# Side-chain chemistry at a nanobody interface with Csx3

A lysine presents a binder with two kinds of surface, a charged tip and a hydrocarbon stem. The site studied here, on the CRISPR-associated protein Csx3 from Bacteroidota, placed two lysines around a leucine, with a β-strand nearby. The problem was how to divide a nanobody's side chains among charge pairing, hydrogen bonding and nonpolar contact. All structures and binding effects were computed rather than measured, and they may be mistaken.

Target sequence: MHFELKEDEKWVVIHFEGEGIILPEELRTISPPDLVKLKLSHKGVVLSGRGPVWLYSFLTHFYHPAAFIATFDTHLNKAVVTSSHVSGFSEGDILEL

Starting nanobody: QVQLVESGGGLVQAGGSLRLSCAASGSIANADVMGWYRQAPGKQRELVAAILSGGSIAYADSVKGRFTLSRDNAKNTVYLQMNSLKPEDTAVYYCNVNIGGDYWGQGTQVTVSS

The predicted pose of the binder on its target:
Amino acid sequence: MHFELKEDEKWVVIHFEGEGIILPEELRTISPPDLVKLKLSHKGVVLSGRGPVWLYSFLTHFYHPAAFIATFDTHLNKAVVTSSHVSGFSEGDILEL
Amino acid sequence: QVQLVESGGGLVQAGGSLRLSCAASGSIANADVMGWYRQAPGKQRELVAAILSGGSIAYADSVKGRFTLSRDNAKNTVYLQMNSLKPEDTAVYYCNVNIGGDYWGQGTQVTVSS
Repeated sequence: MHFELKEDEKWVVIHFEGEGIILPEELRTISPPDLVKLKLSHKGVVLSGRGPVWLYSFLTHFYHPAAFIATFDTHLNKAVVTSSHVSGFSEGDILEL
Repeated sequence: QVQLVESGGGLVQAGGSLRLSCAASGSIANADVMGWYRQAPGKQRELVAAILSGGSIAYADSVKGRFTLSRDNAKNTVYLQMNSLKPEDTAVYYCNVNIGGDYWGQGTQVTVSS
């Protein structure tokens, strides 16, 4: 599993990409980017990548301390905020990447 | 405490390559994060590439496919191979290691001429 990051003023896009089908037991060994150690903990997180629903559930929980969480929607070509701890961002908000 | 010394910066023409090295004064084998940040004049410091706990490597979108991060634990050294350099890669590059604490190098200048 590879992670690519694109930093923006208010958020970081975390794009994940695997070389094949991810198996559920791999959740025990993946190490998603740690925002505190990367100096990005004050920002929202935008999750992007192809993966099963349970991978997204795992990553959303992992990043719950972020300012807000959004997921990229390929049909909208935009990100949708799914939770927030900060004023200015609310569930259902649309982010231009 | 860990001291970090960067080397390998310099002036290079667009399309060229440089290899940055970051030598640590102690073991980095168990570091939580090891990588490179950069800061261009008038801009905020940004992540370039980092090796994460567990061995995954994160790259900034702007350097994907051109830069390669690696490490040599025996030499306590982190490397950044920079290929296909562009003028927008011009910046001071800083080594960062998080291992029980957060440690930074003094920076090395990379200048890419058009």

Residues are numbered sequentially along each chain, without an antibody numbering scheme. In the starting model, the nanobody's Asp32 formed a salt bridge with the target's Lys37, and its Asp102 formed another with Lys39. Its CDR2 loop ran beside the target strand carrying Phe3 and Leu5. Each trial mutated the nanobody and was compared with the working design, the best obtained up to that point.

## Around the target's two lysines

Applied together to the starting design, Asp32 to Pro in CDR1 and Gly54 to Glu in CDR2 disfavored predicted binding. Asp32 had lain against the target's Lys37 and paired with its charge, while Gly54 had only grazed the target's Ser31. The variant could not be placed reliably. Loss of the salt bridge was a plausible cause, although either mutation could also have strained its loop.

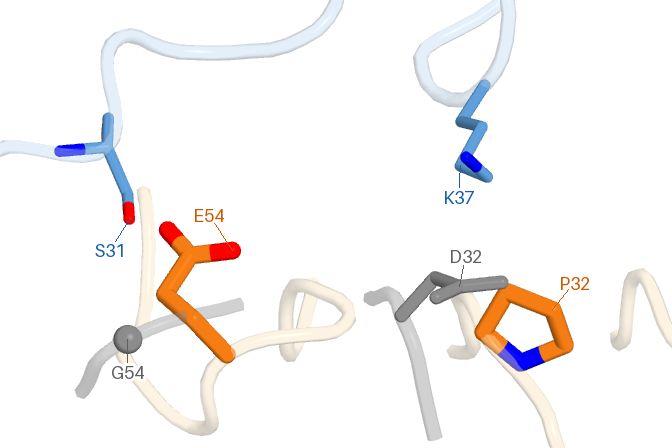
Asp32 to Pro and Gly54 to Glu near Ser31 and Lys37, with old side chains in gray, new ones in orange and target residues in blue. Each close-up shows one of several predicted models, with close polar atoms joined by dashes; some don't hold up in repeat predictions, and the text doesn't count them.

Asn98 to Lys, in CDR3, was predicted to be highly detrimental to binding. The asparagine had rested against the target's Lys37, and the variant had no dependable bound arrangement. A positive charge introduced beside two target lysines would probably be repelled.

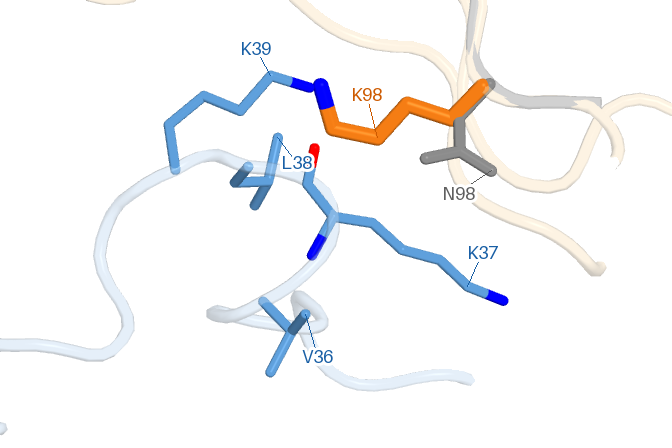
Asn98 to Lys, overlaid on the earlier design's pose, beside the target's Lys37, Leu38 and Lys39.

The nanobody bearing Tyr59 to Arg in CDR2 and Asp102 to Leu in CDR3 was expected to bind less well than the working design. Tyr59 had made backbone hydrogen bonds with the target's Phe3 and Leu5, and leucine could not replace the salt bridge from Asp102 to Lys39. The resulting complex was too uncertain to show which change mattered.

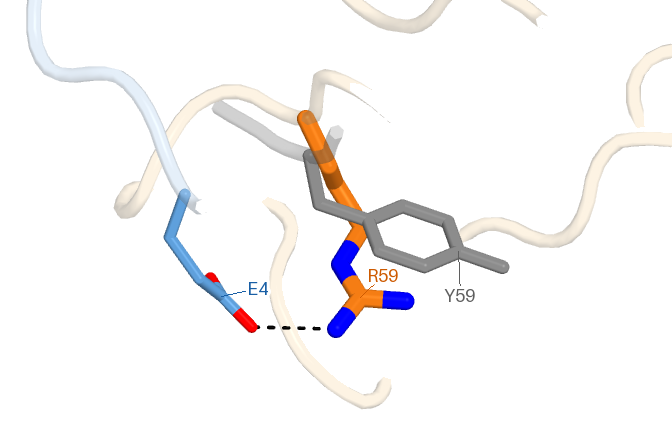
Tyr59 to Arg near the target's Glu4.

Following Asp102 to Ser alone, modelled binding was much weaker, and again no trustworthy placement emerged. Serine is polar but short and uncharged. Its failure, consistent with the leucine variant, suggested that the target's Lys39 needed a negative partner at this position.

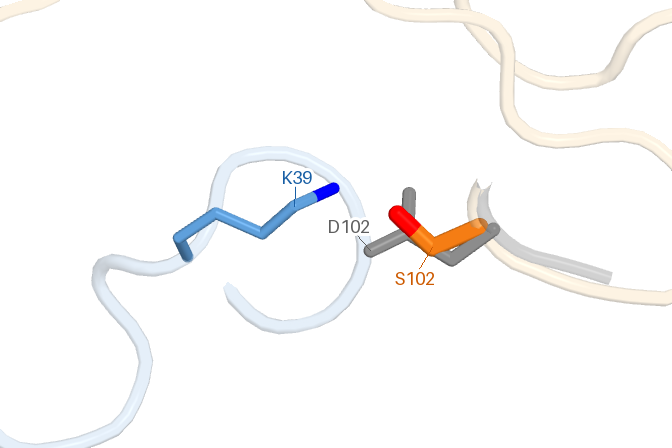
Asp102 to Ser, overlaid on the earlier design's pose, with the target's Lys39.

When Asn98 to Trp was tried, predicted binding rose. Like asparagine, tryptophan lay against the target's Lys37, but its broad ring probably covered the hydrocarbon stem better. The gain came despite the loss of a backbone hydrogen bond between the nanobody's Tyr59 and the target's Leu5. This variant became the working design.

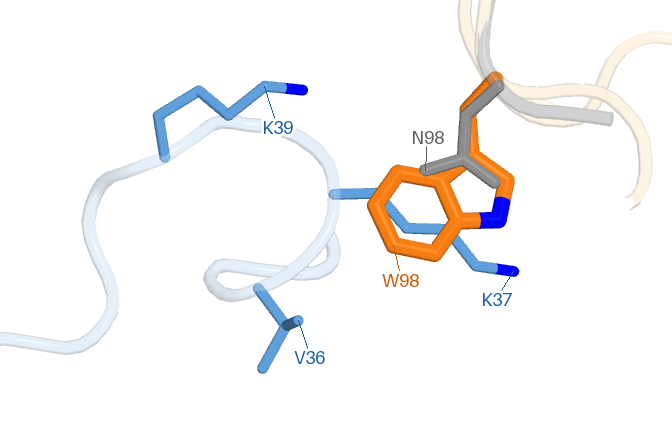
Asn98 to Trp beside the target's Val36, Lys37 and Lys39.

## The CDR2 turn and CDR1

Applied to the new working design, Ser53 to Thr in CDR2 was essentially neutral in the prediction and was not retained. Serine had by then only brushed the target's Ser31, and threonine made no persistent contact. Elsewhere, the framework's Arg45 came to rest against the target's Lys39 without evident benefit.

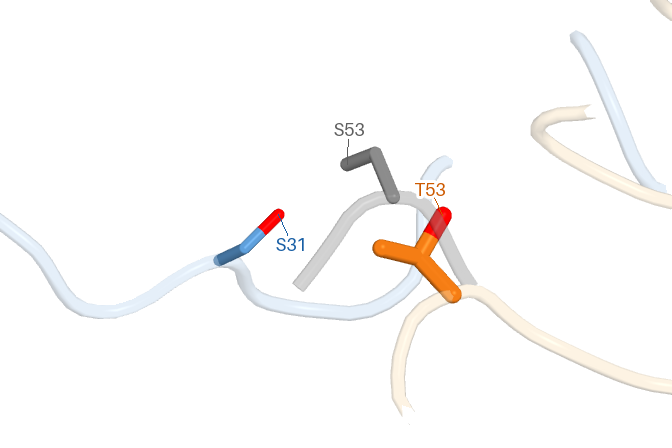
Ser53 to Thr near the target's Ser31.

The combination of Asp32 to Thr and Ser56 to Thr, the latter in CDR2, was predicted to be detrimental. Thr32 still lay against the target's Lys37 but offered a hydrogen bond in place of the salt bridge. Thr56 settled against the target's Phe3, where serine had only skimmed the first three residues. The lost charge pair may have outweighed this closer fit, though the mutations were not separated.

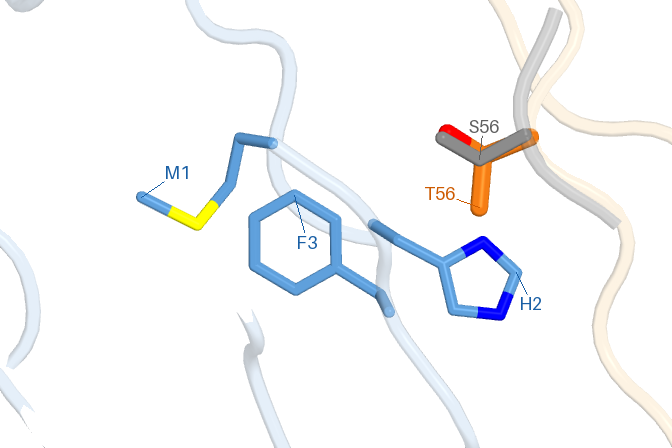
Ser56 to Thr beside the target's Met1, His2 and Phe3.

## CDR3 and its neighbors

The nanobody bearing Asp32 to Gln and Trp98 to Glu bound less well in the model than the working design. Both original residues had contacted the target's Lys37, so the pair of mutations removed a salt bridge and an aromatic surface together. The variant's position on the target was unresolved. Supplying an acid at position 98 apparently did not compensate.

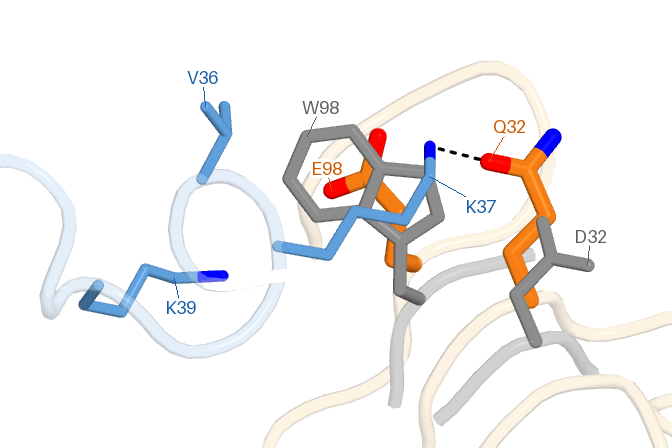
Trp98 to Glu and Asp32 to Gln around the target's Val36, Lys37 and Lys39.

Following Asn96 to Phe, in CDR3, predicted binding was weaker. The ring touched both target lysines but could not reproduce the asparagine's hydrogen bond to Lys39, and the framework's Tyr37 lost its contact with that lysine. Backbone hydrogen bonds from the nanobody's Ser53 and Tyr59 to the target's Ser31 and Leu5 reappeared without offsetting this. Position 96 seemed better suited to a small polar group.

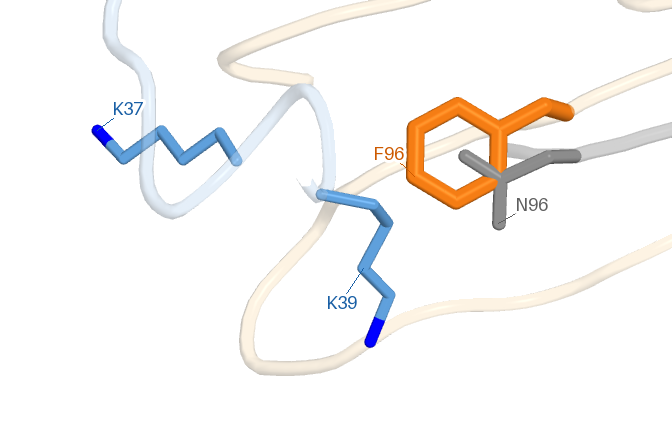
Asn96 to Phe beside the target's Lys37 and Lys39.

With Trp98 to Ser, computed binding dropped. Serine gave up the contact with the target's Lys37 and hydrogen-bonded to Lys39 instead. CDR2 gained hydrogen bonds, but its Ala58 left the target's Leu5, and the framework's Asp61 approached the like-charged Glu4 of the target. Extra hydrogen bonds appeared to be a poor exchange for nonpolar contact.

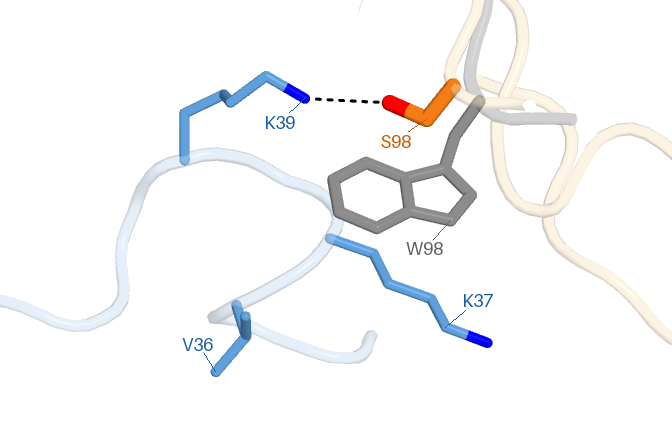
Trp98 to Ser near the target's Val36, Lys37 and Lys39.

Applied to the working design, Trp98 to Val was roughly neutral for predicted binding, and tryptophan was kept. Valine made only glancing contact with the target's Lys37 and Lys39, so the contacts did not explain its equal standing. Set beside the serine result, it suggested that nonpolar character mattered more than an aromatic ring.

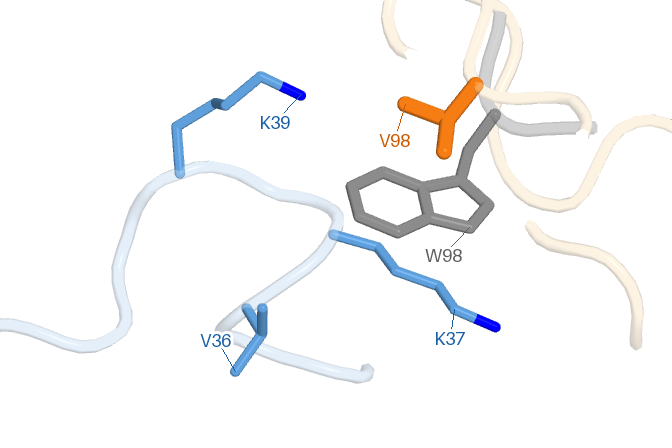
Trp98 to Val near the target's Val36, Lys37 and Lys39.

Ala50 to Ser in CDR2, combined with Trp98 to Tyr, was predicted to be severely detrimental. Ala50 had lightly touched the target's Leu38, Trp98 had covered Lys37, and the variant yielded no credible complex. Each mutation introduced a hydroxyl beside nonpolar surface, which may have been costly, but neither could be blamed individually.

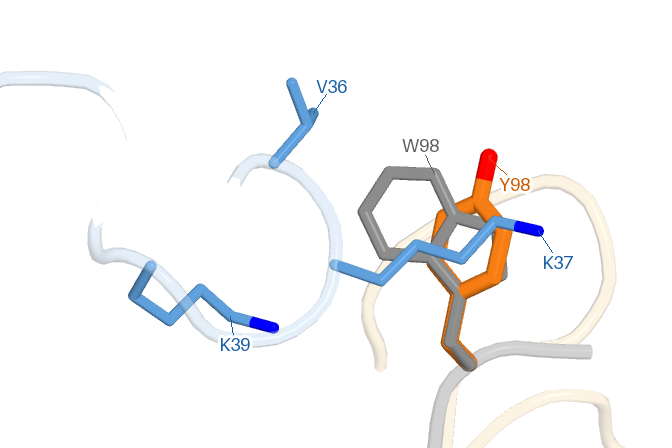
Trp98 to Tyr, overlaid on the earlier design's pose, with the target's Val36, Lys37 and Lys39.

The nanobody bearing Ser53 to Thr and Asn96 to Asp was expected to bind about as well as the working design, which was left unchanged. Thr53, like serine, remained marginal to the target's Ser31. Asp96 turned the hydrogen bond with Lys39 into a salt bridge, while the framework's Leu47 lost a backbone hydrogen bond to the target's Glu7. Because Thr53 alone had been neutral, the acid seemed to add little, perhaps because Asp102 already paired with that lysine.

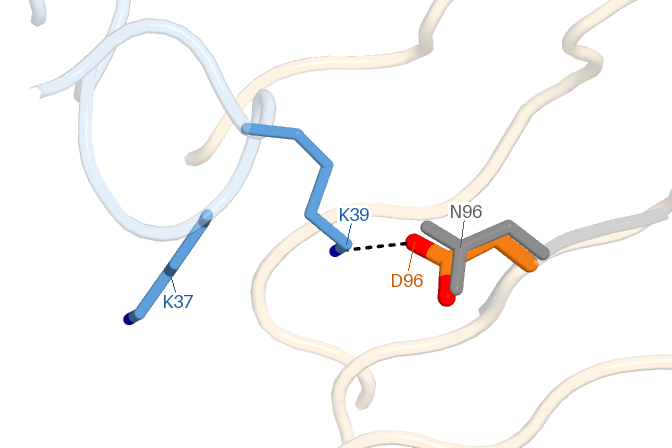
Asn96 to Asp beside the target's Lys37 and Lys39.

## Along the target strand and the base of CDR2

Following Tyr59 to Leu, modelled binding was stronger. Tyrosine had retained only slight contact with the target's Leu5, whereas Leu59 formed a backbone hydrogen bond with it. The nanobody's Ser56 and Ile57 both gained hydrogen bonds to the backbone of the target's Phe3, and Ser56 also nestled against that residue, although the framework's Lys64 lost its salt bridge to Glu4. Leucine probably acted indirectly, letting CDR2 align with the strand. It joined Trp98 in the working design.

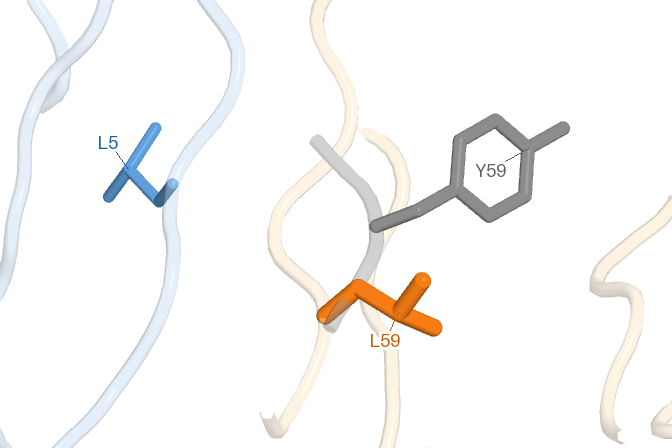
Tyr59 to Leu beside the target's Leu5.

When Ser56 to Met was tried, predicted binding fell sharply. Methionine reached the target's Phe3, Leu5 and Pro33, and the framework's Tyr37 gained contact with Leu38. However, the serine's hydrogen bond to Phe3 disappeared, as did the backbone bonds from the nanobody's Ile57 to Phe3 and Leu5 and the contact between its Ala58 and Leu5. The longer side chain appeared to pry the two backbones apart.

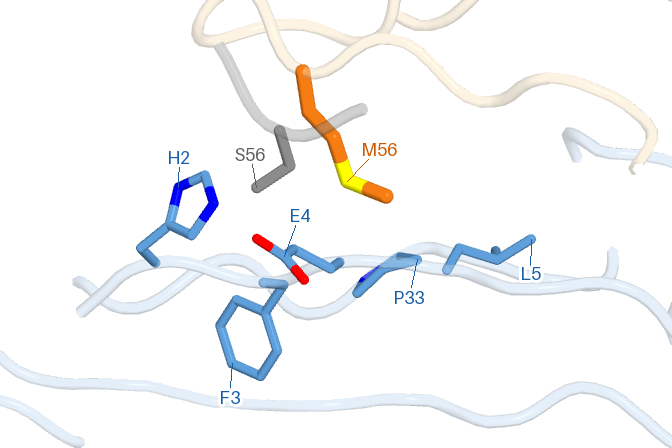
Ser56 to Met among the target's Phe3, Leu5 and Pro33.

Applied together, Ser53 to Glu and Ala58 to His, both in CDR2, favored predicted binding. Ser53 had lacked a stable partner, whereas glutamate skirted the target's Ser31, Pro32, Asp34 and Lys37. His58 kept the alanine's contact with Leu5 using a larger side chain. Attraction to Lys37 or fuller coverage of Leu5 might have helped, but neither was isolated. The nanobody's Leu47 and Ser56 lost hydrogen bonds to the target's Glu7 and Phe3, and its Leu52 left Pro33, so the contacts explained the gain only partly. Both mutations were carried forward.

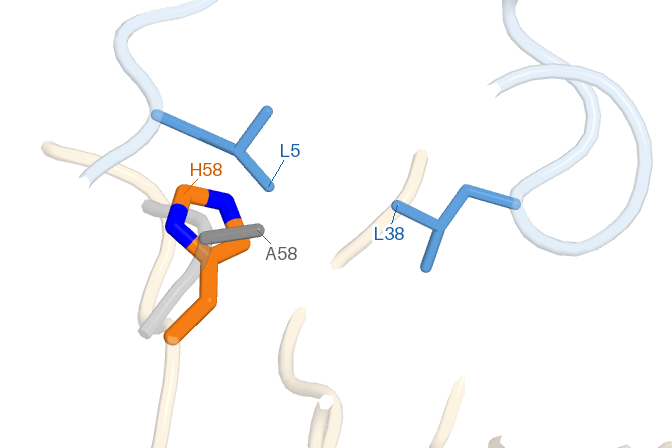
Ala58 to His near the target's Leu5 and Leu38.

Asp32 to Thr combined with Ala50 to Pro was predicted to be highly detrimental, and the working design stood. The mutations removed the salt bridge to the target's Lys37 and placed proline where alanine had grazed Leu38. No reliable binding geometry was obtained. Thr32 had earlier been compatible with a defined complex, so distortion of the backbone by proline may have added to the damage.

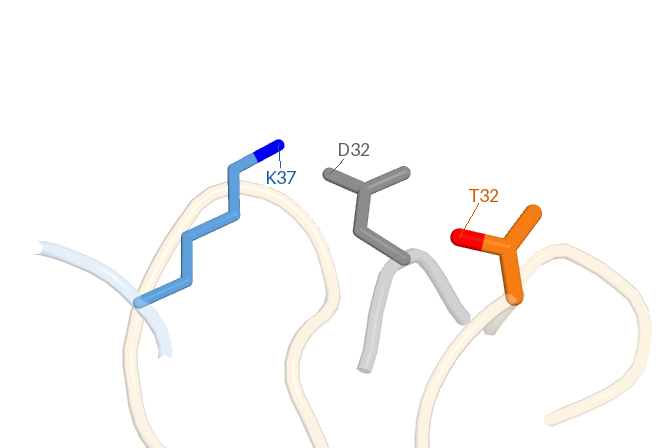
Asp32 to Thr, overlaid on the earlier design's pose, with the target's Lys37.

## The assembled interface

The best design carried Ser53 to Glu, Ala58 to His, Tyr59 to Leu and Asn98 to Trp. It was predicted to bind far better than the starting nanobody, although its interface was modelled with only moderate confidence.

Final nanobody: QVQLVESGGGLVQAGGSLRLSCAASGSIANADVMGWYRQAPGKQRELVAAILEGGSIHLADSVKGRFTLSRDNAKNTVYLQMNSLKPEDTAVYYCNVWIGGDYWGQGTQVTVSS

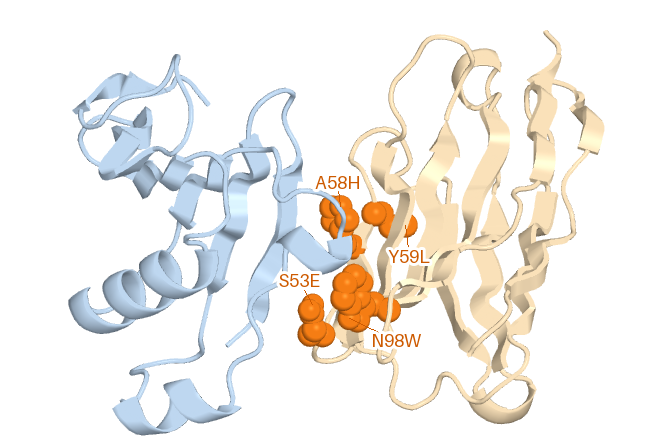
The final complex, with the target in pale blue, the nanobody in pale orange and side chains that differ from the start as orange spheres.

The predictions favored an acidic partner and nonpolar cover for each target lysine. Lys37 was met by the nanobody's Asp32, Val33 and Trp98, with valine a comparable alternative at position 98. Lys39 was met by Asp102, by Tyr37 and Trp104 from the framework, and by a small polar residue at position 96, either Asn or Asp. The support for Asp102 was direct, whereas Asp32 was only ever replaced alongside another mutation.

The target's leucines were engaged largely through nonpolar contact. Leu38 met the nanobody's Val33 and Leu52, with Tyr37 hydrogen-bonding to its backbone, and Leu5 met Leu52 and His58. Along CDR2, the predictions favored a small serine at position 56, leucine at 59, and Glu53 with His58 as a pair, although the backbone pairing seen with Leu59 was not among the final model's main contacts.

The changes to avoid, on these predictions, were removing either of the acids paired with the lysines, placing lysine or serine at position 98, and adding bulk at 56 or 96. Replacing Ala50 also warranted caution, since both variants that did so, each with a second mutation, fared much worse.